The target is a SET domain-containing protein from the Parcubacteria group.

Target sequence: MRDSLTMRKSTDRFSFILKPSTVAGAGVGVFALHDIAKDTFLELFLENFEEELVAEGAVPKELQGFCIPQKDGKLLCPKLFNRLDIGNYLNHSKNNNARLENEKGYFAKRDIKAGEEMFADYREVDSQLGELGEGEPYYES

Starting minibinder sequence: SKGSDLRLVAELNRLIRQVIKELKSGNINVAIVRSLIRKMVQSAKNPEHAMKQAVEALKEHGISDEDIQLVIDIFKDLM

Co-folded model of the target and the binder:
């Protein structure tokens, strides 16, 4: 009953663009193309993303950061490294504007203006994975 | 830099949503549930934490204690 009275808006295929990050040394970042209201669902990852298991030695070191290590020593990799979800490019800020809500995904933590860089809090990512995050620079800054 | 962890969270959350969908289907296919949990265990950096996250989500979605216990039993068997 309560859920039928609560409507969440979602971003769309026109909502984000990749540009050089506002954070020195962070490379590429994700930017909003329009205003996004607080609590809007941020469509940063596709439901049908394709993956395959690859021998570790077959994956260039530059790409291994996008793969998930497996128990047998293989890497679970995107099937196409040139078609990654835009959410893979989220940079970190303690003043993040994208909050992670458990299994539901990312939502706008506050109103976001067009042109603003999108940030996750990597401590939320670590927490969801059961990781301690010790020694990572984003815990100290 | 953090790309694999961002992708891993997204994948685990997608799998949890698929488990919830199957448990709410009205005719639970245990083989499908087991396959989804196997993928979660295979991909998780911390499978025990992944189980706790899945159980929390199941409780929030009103999944019965019996079906939650089924999920726990499958996780423990596959871990």

Every structure and binding outcome here is a prediction, and nothing has been measured.

## Variant 1

Relative to the starting sequence, R17->Y with V41->I makes a poorer predicted binder. Binder R17, on helix 1, forms a salt bridge with target E47 and hydrogen-bonds to the E103 backbone. Tyrosine touches only target M1, and losing those polar contacts is the likely cost. Position 41 also gives up a faint contact with target K71.

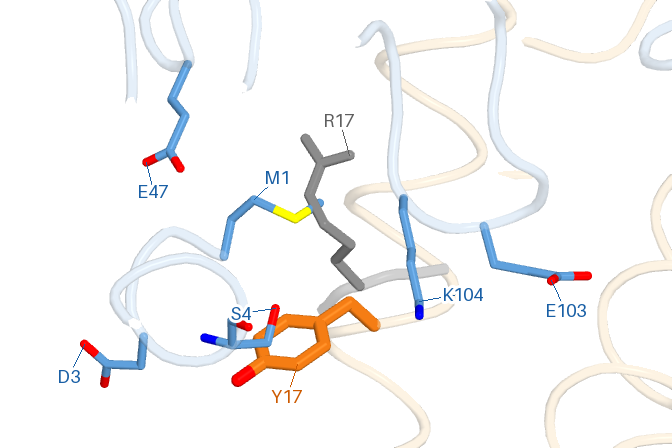
R17->Y near target M1, E47 and E103, with the old side chain gray, the new one orange and target residues blue. Throughout, dashed lines are the polar contacts of just the one model drawn; the text goes by what most predictions agree on, which may be fewer bonds.

## Variant 2

K45->D with H49->N is predicted to reduce affinity sharply. The complex cannot be modelled reliably, so only the old contacts offer clues. Binder loop residue K45 lies against target E131, which aspartate could repel. H49, on helix 3, hydrogen-bonds to the target backbone at S127 and Q128, perhaps beyond asparagine's reach.

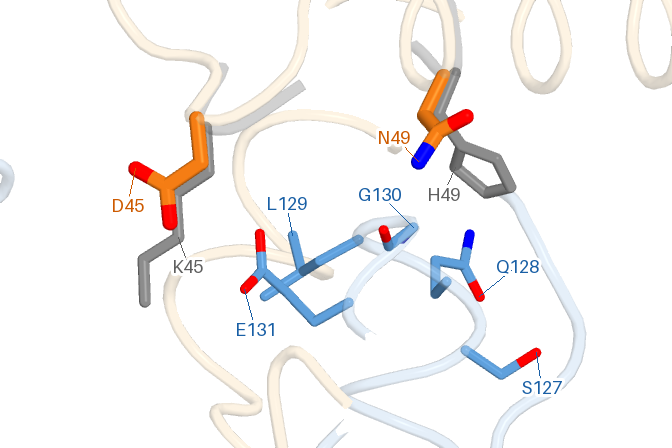
K45->D and H49->N, overlaid on the parent pose beside target S127 to E131.

## Variant 3

Swap in R7->L and V9->F and the binder ends up much weaker in prediction, with no dependable placement. Leucine cannot replace binder R7's salt bridge to target E51. Binder V9 nestles among target L100, V125, Q128 and L129, where phenylalanine may be too bulky.

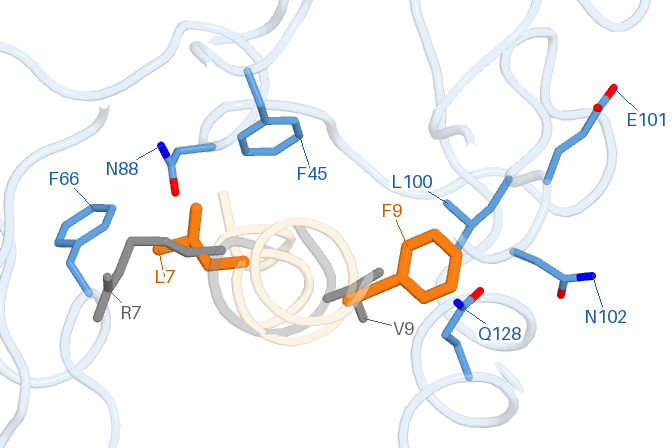
R7->L and V9->F, overlaid on the parent pose near target F66, L100 and Q128.

## Variant 4

L6->I with R7->E produces far weaker predicted binding, and the binder's position is uncertain. Binder L6 touches target N88, and isoleucine changes only its shape. The charge reversal is the likelier culprit, since glutamate would repel target E51.

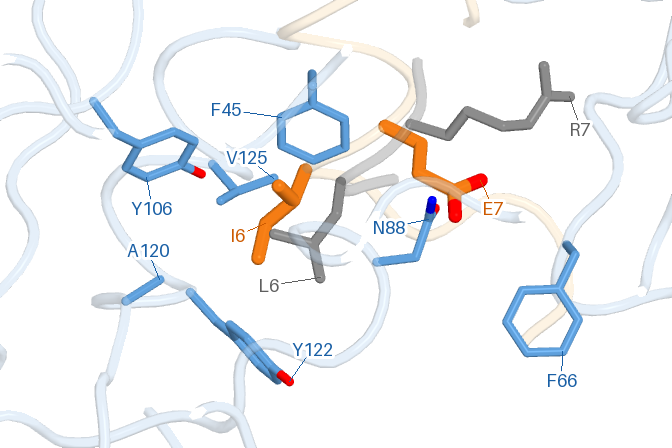
L6->I and R7->E, overlaid on the parent pose near target F45, F66 and N88.

## Variant 5

With L8->H and V41->I, the interface is likely worse than that of the parent sequence. Binder L8 spans target I68 and L129, while histidine keeps only I68, suggesting that a polar ring suits this hydrophobic patch less well. Position 41 again loses its light touch on target K71.

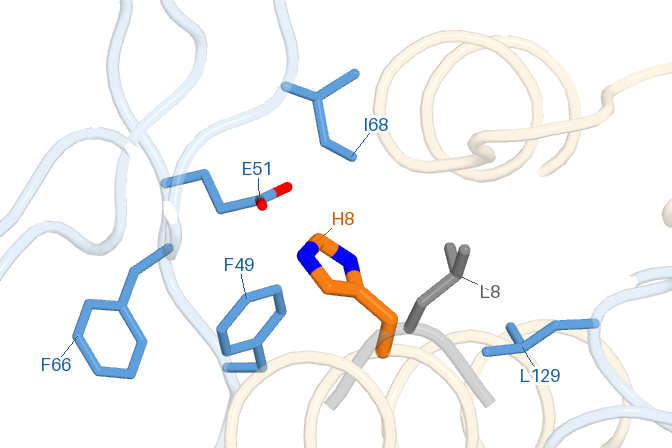
L8->H near target I68 and L129.

## Variant 6

Relative to the parent sequence, N13->H with H61->F makes a better predicted binder. Binder N13 hydrogen-bonds to target Q128 and the N102 backbone. Histidine keeps Q128, rests against N102 and bonds to the backbone at E101, E103, K104 and G105. A larger polar side chain seems to suit this turn, though binder F61 may also help by sitting more firmly against target E103. Both mutations join the parent sequence.

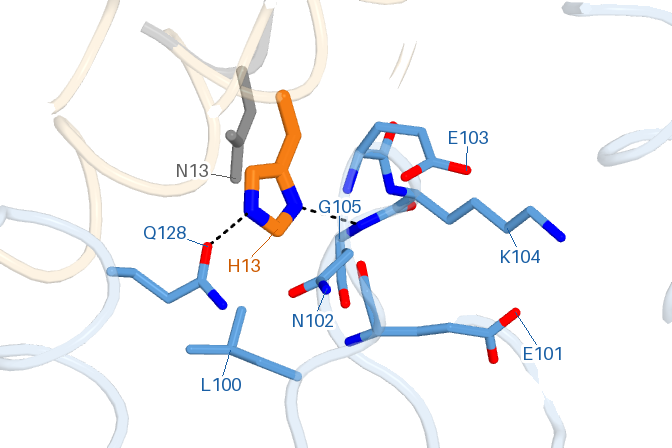
N13->H beside target L100 to G105 and Q128.

## Variant 7

A10->R with Q53->E is predicted to reduce affinity. Binder A10 touches target F45, and arginine adds F49, a backbone hydrogen bond to L46 and a salt bridge to E51. These gains do not explain the decline. A possible cost lies on binder helix 3, where position 53 trades its hydrogen bond with target Q128 for N102.

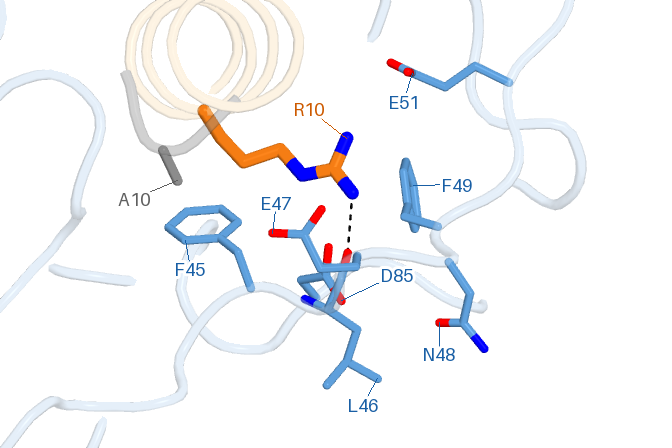
A10->R near target F45, L46, F49 and E51.

## Variant 8

Swap in L6->K, R7->M and H49->G and the binder is expected to end up much weaker, with no reliable pose. In the current parent, binder L6 sits among target F45, L90, Y106 and Y122, a poor place for a charge. Methionine also removes the salt bridge to target E51, and glycine removes the binder's H49 ring.

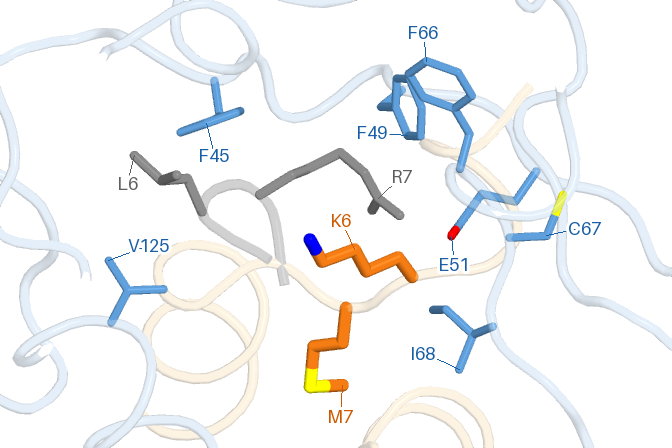
L6->K and R7->M, overlaid on the parent pose near target F45, F49 and E51.

## Variant 9

A10->P, R17->A and M79->V produce far weaker predicted binding and an unresolved complex. Proline probably disrupts binder helix 1 where it meets target F45, and alanine lacks R17's reach to target E103 and K104. The binder's terminal M79 makes only a backbone hydrogen bond to target K71.

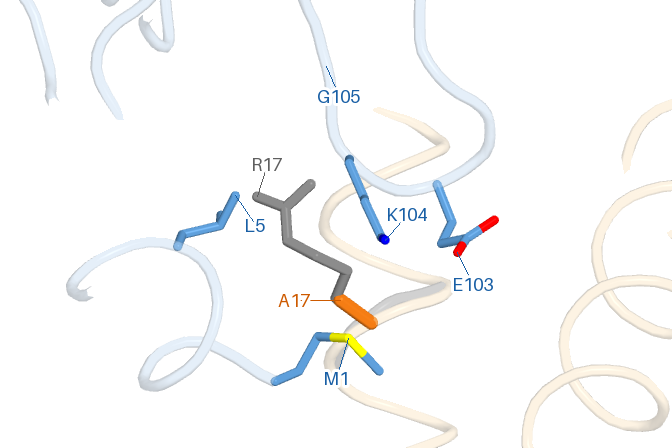
R17->A, overlaid on the parent pose near target E103 and K104.

## Variant 10

With L6->I and S43->E, the interface is likely worse than the parent's. Binder I6 keeps target F45 and Y122 and gains V125, but loses L90 and Y106, so branching near the backbone may fit less well. Binder E43 rests against target I68 and Q70, where serine only grazed I68 and L76.

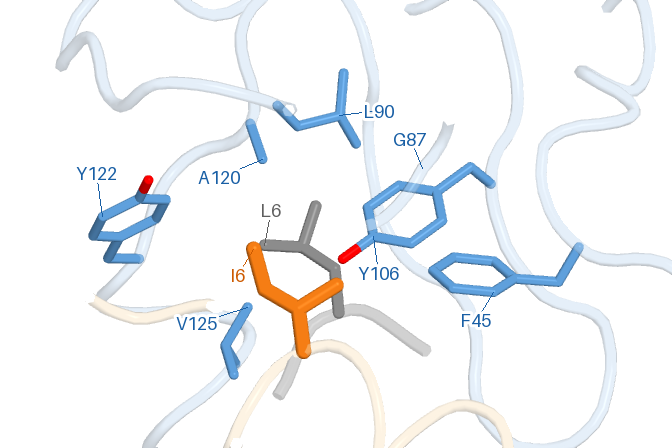
L6->I among target F45, L90, Y106, Y122 and V125.

## Variant 11

Relative to the parent sequence, K2->Y with V9->S makes a far poorer predicted binder that cannot be placed with confidence. Tyrosine removes binder K2's salt bridge to target D126. Serine is probably too small and polar to replace valine among target L100, V125 and L129.

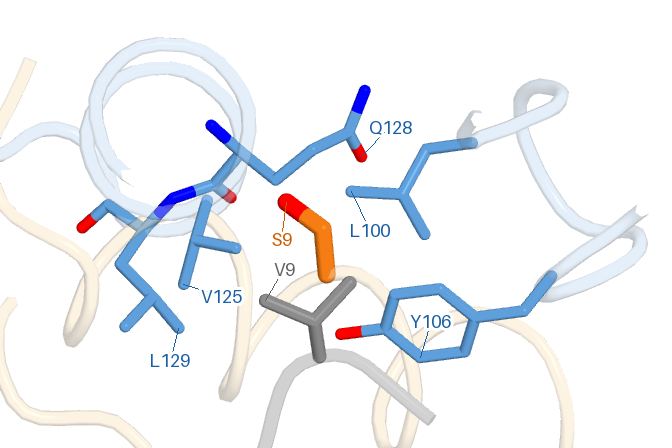
V9->S, overlaid on the parent pose near target L100, V125 and L129.

## Variant 12

R7->E, A44->V and K45->E are predicted to reduce affinity greatly, leaving the binding mode unclear. Two positive binder residues turn negative beside target glutamates, position 7 at E51 and position 45 at E131, so repulsion is plausible. Binder A44 only brushes target I68.

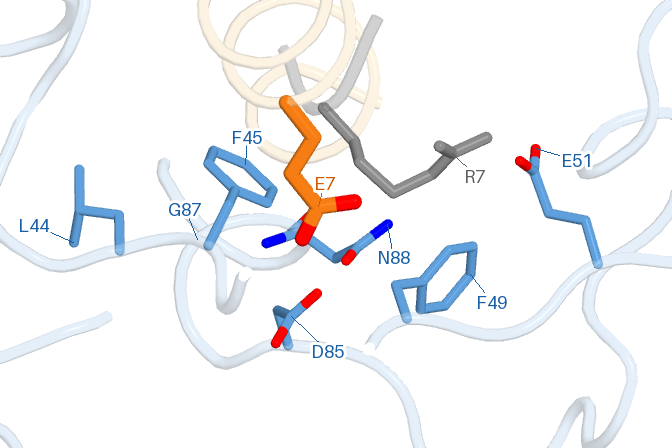
R7->E, overlaid on the parent pose near target F45, F49 and E51.

## Variant 13

Swap in K2->I, L8->M and H13->K and the binder ends up much weaker in the model. Its pose shifts. Binder K13 gains a salt bridge to target E47 but loses all of histidine's hydrogen bonds, and I2 loses target D126 and Y138. These losses seem to outweigh the contact that binder M8 adds with target L129.

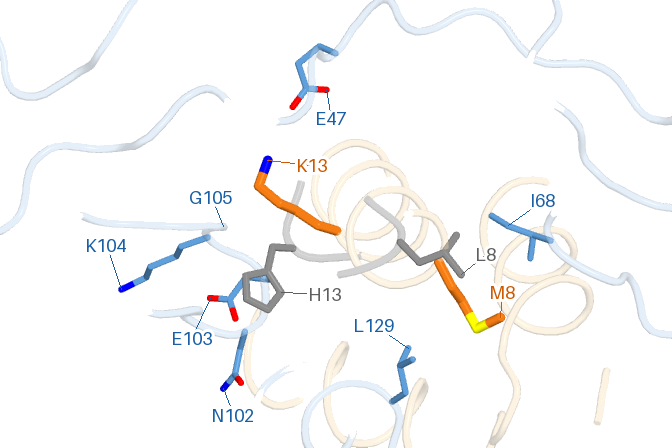
H13->K and L8->M near target E47, I68, E103 and L129.

## Variant 14

L6->E with E60->Y produces far weaker predicted binding. Binder E6 loses target Y106 and Y122 and puts a charge against F45, L90 and V125, which is probably costly. Binder Y60 gains a hydrogen bond to target K104, where glutamate had no lasting contact.

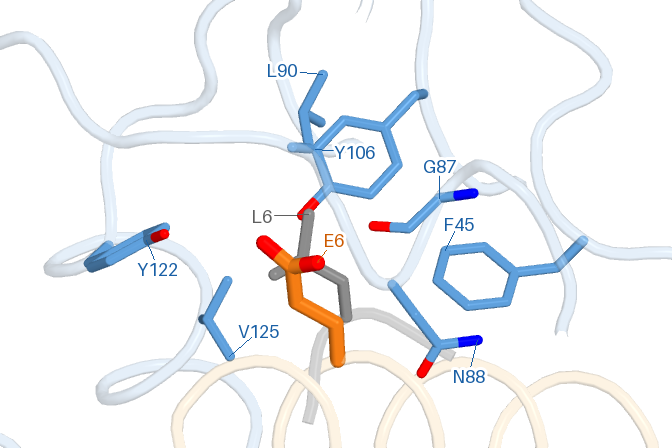
L6->E among target F45, L90, Y106 and V125.

## Variant 15

With R14->G and H49->Y, the interface is likely worse than the parent's. Glycine drops binder R14's contact with target E47 and may loosen helix 1. Binder Y49 keeps histidine's hydrogen bond to the target S127 backbone, but not those to Q128 and G130.

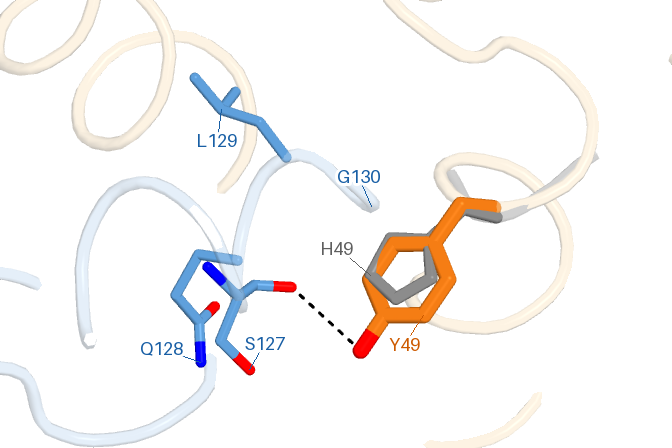
H49->Y beside target S127 to G130.

## Variant 16

Relative to the parent sequence, D5->A, R17->N and L78->R make a far poorer predicted binder with no trustworthy pose. Alanine removes a charge near target D126 but may lose contact with L129. Asparagine may be too short to reach the target E103 backbone as binder R17 does. Binder L78 only skims target K71.

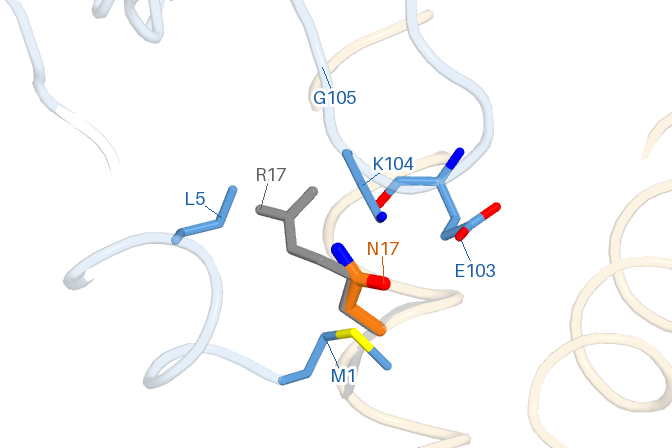
R17->N, overlaid on the parent pose near target E103 and K104.

## Variant 17

E11->Y with Q42->M is predicted to enhance affinity. Binder E11 sits near the like-charged target E51, whereas tyrosine lies against E51, I68 and L76, plausibly replacing repulsion with packing. On binder helix 2, position 42 moves from target Q70 and L76 to K71 and D72, forming a backbone hydrogen bond with K71. Either mutation could contribute, and both are carried forward.

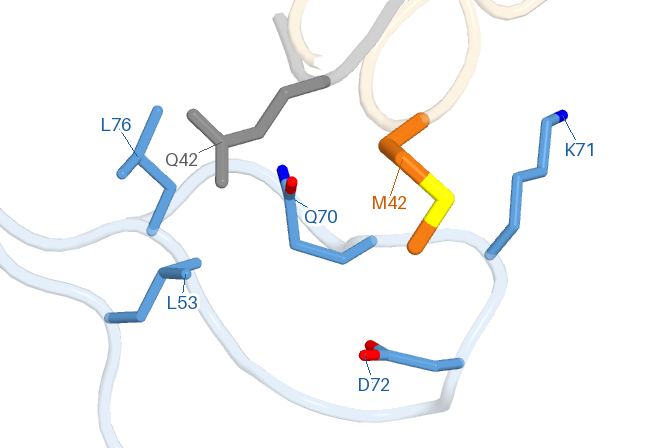
Q42->M near target Q70, K71, D72 and L76.

## Variant 18

Swap in V33->I, Q53->N and F61->H and the binder ends up stronger in prediction. Binder N53 keeps its contacts with target N102 and now hydrogen-bonds to the Q128 backbone. The restored binder H61 bonds to target E103, where F61 no longer held a contact. Position 33 stays off the interface, so the helix 3 changes are the likelier explanation. All three are kept.

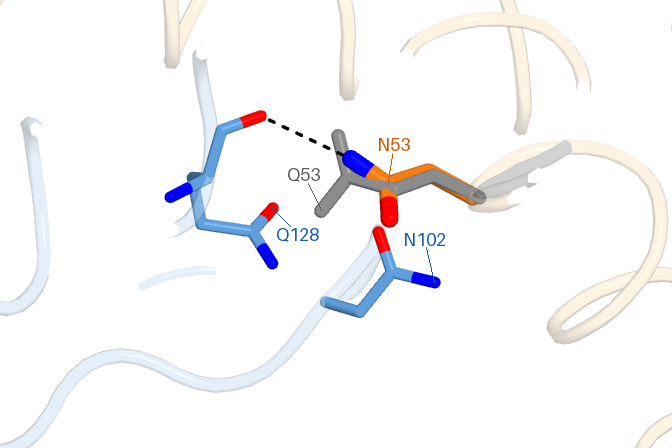
Q53->N near target N102 and Q128.

## What the predictions favor

Variant 18 is the best design overall, with a confidently modelled interface and far better predicted binding than the start. It carries E11->Y, N13->H, V33->I, Q42->M and Q53->N.

Final sequence: SKGSDLRLVAYLHRLIRQVIKELKSGNINVAIIRSLIRKMVMSAKNPEHAMKNAVEALKEHGISDEDIQLVIDIFKDLM

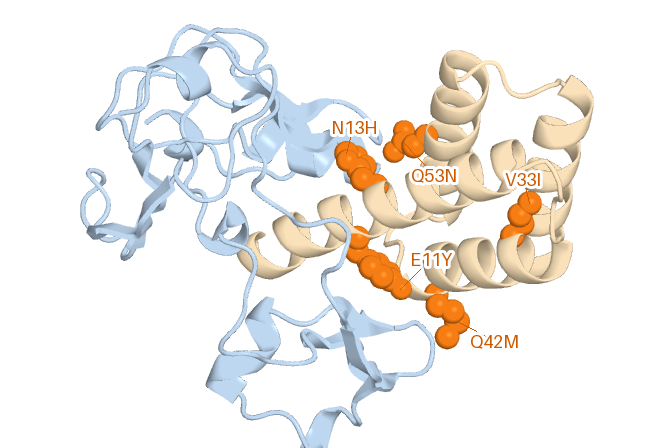
The final complex, with the target pale blue, the binder pale orange and side chains that differ from the start as orange spheres.

Every variant combines mutations, so single-position preferences are inferences. The predictions favor a hydrophobic core on binder helix 1: L6 against target Y122, L8 across I68 and L129, a compact V9 among L100, V125 and L129, and a small A10 at F45. An uncharged aromatic at binder position 11 suits target E51, I68 and L76.

Around this core, they favor positive binder residues: K2 for target D126, R14 for E51, and R17 for E47 and the E103 backbone. Binder R7 is also worth keeping, although its final partners are target F66 and N88 rather than E51. Hydrogen bonds come from binder H13, H49, N53 and H61, which meet target N102, E103, S127 and Q128, while binder M42 rests against target K71 and D72.

The predictions disfavor charge at binder position 6, acids at 7 and 45, bulkier or polar replacements at 9, proline or glycine within helix 1, and giving up the arginine at 17 or the histidines at 13 and 49.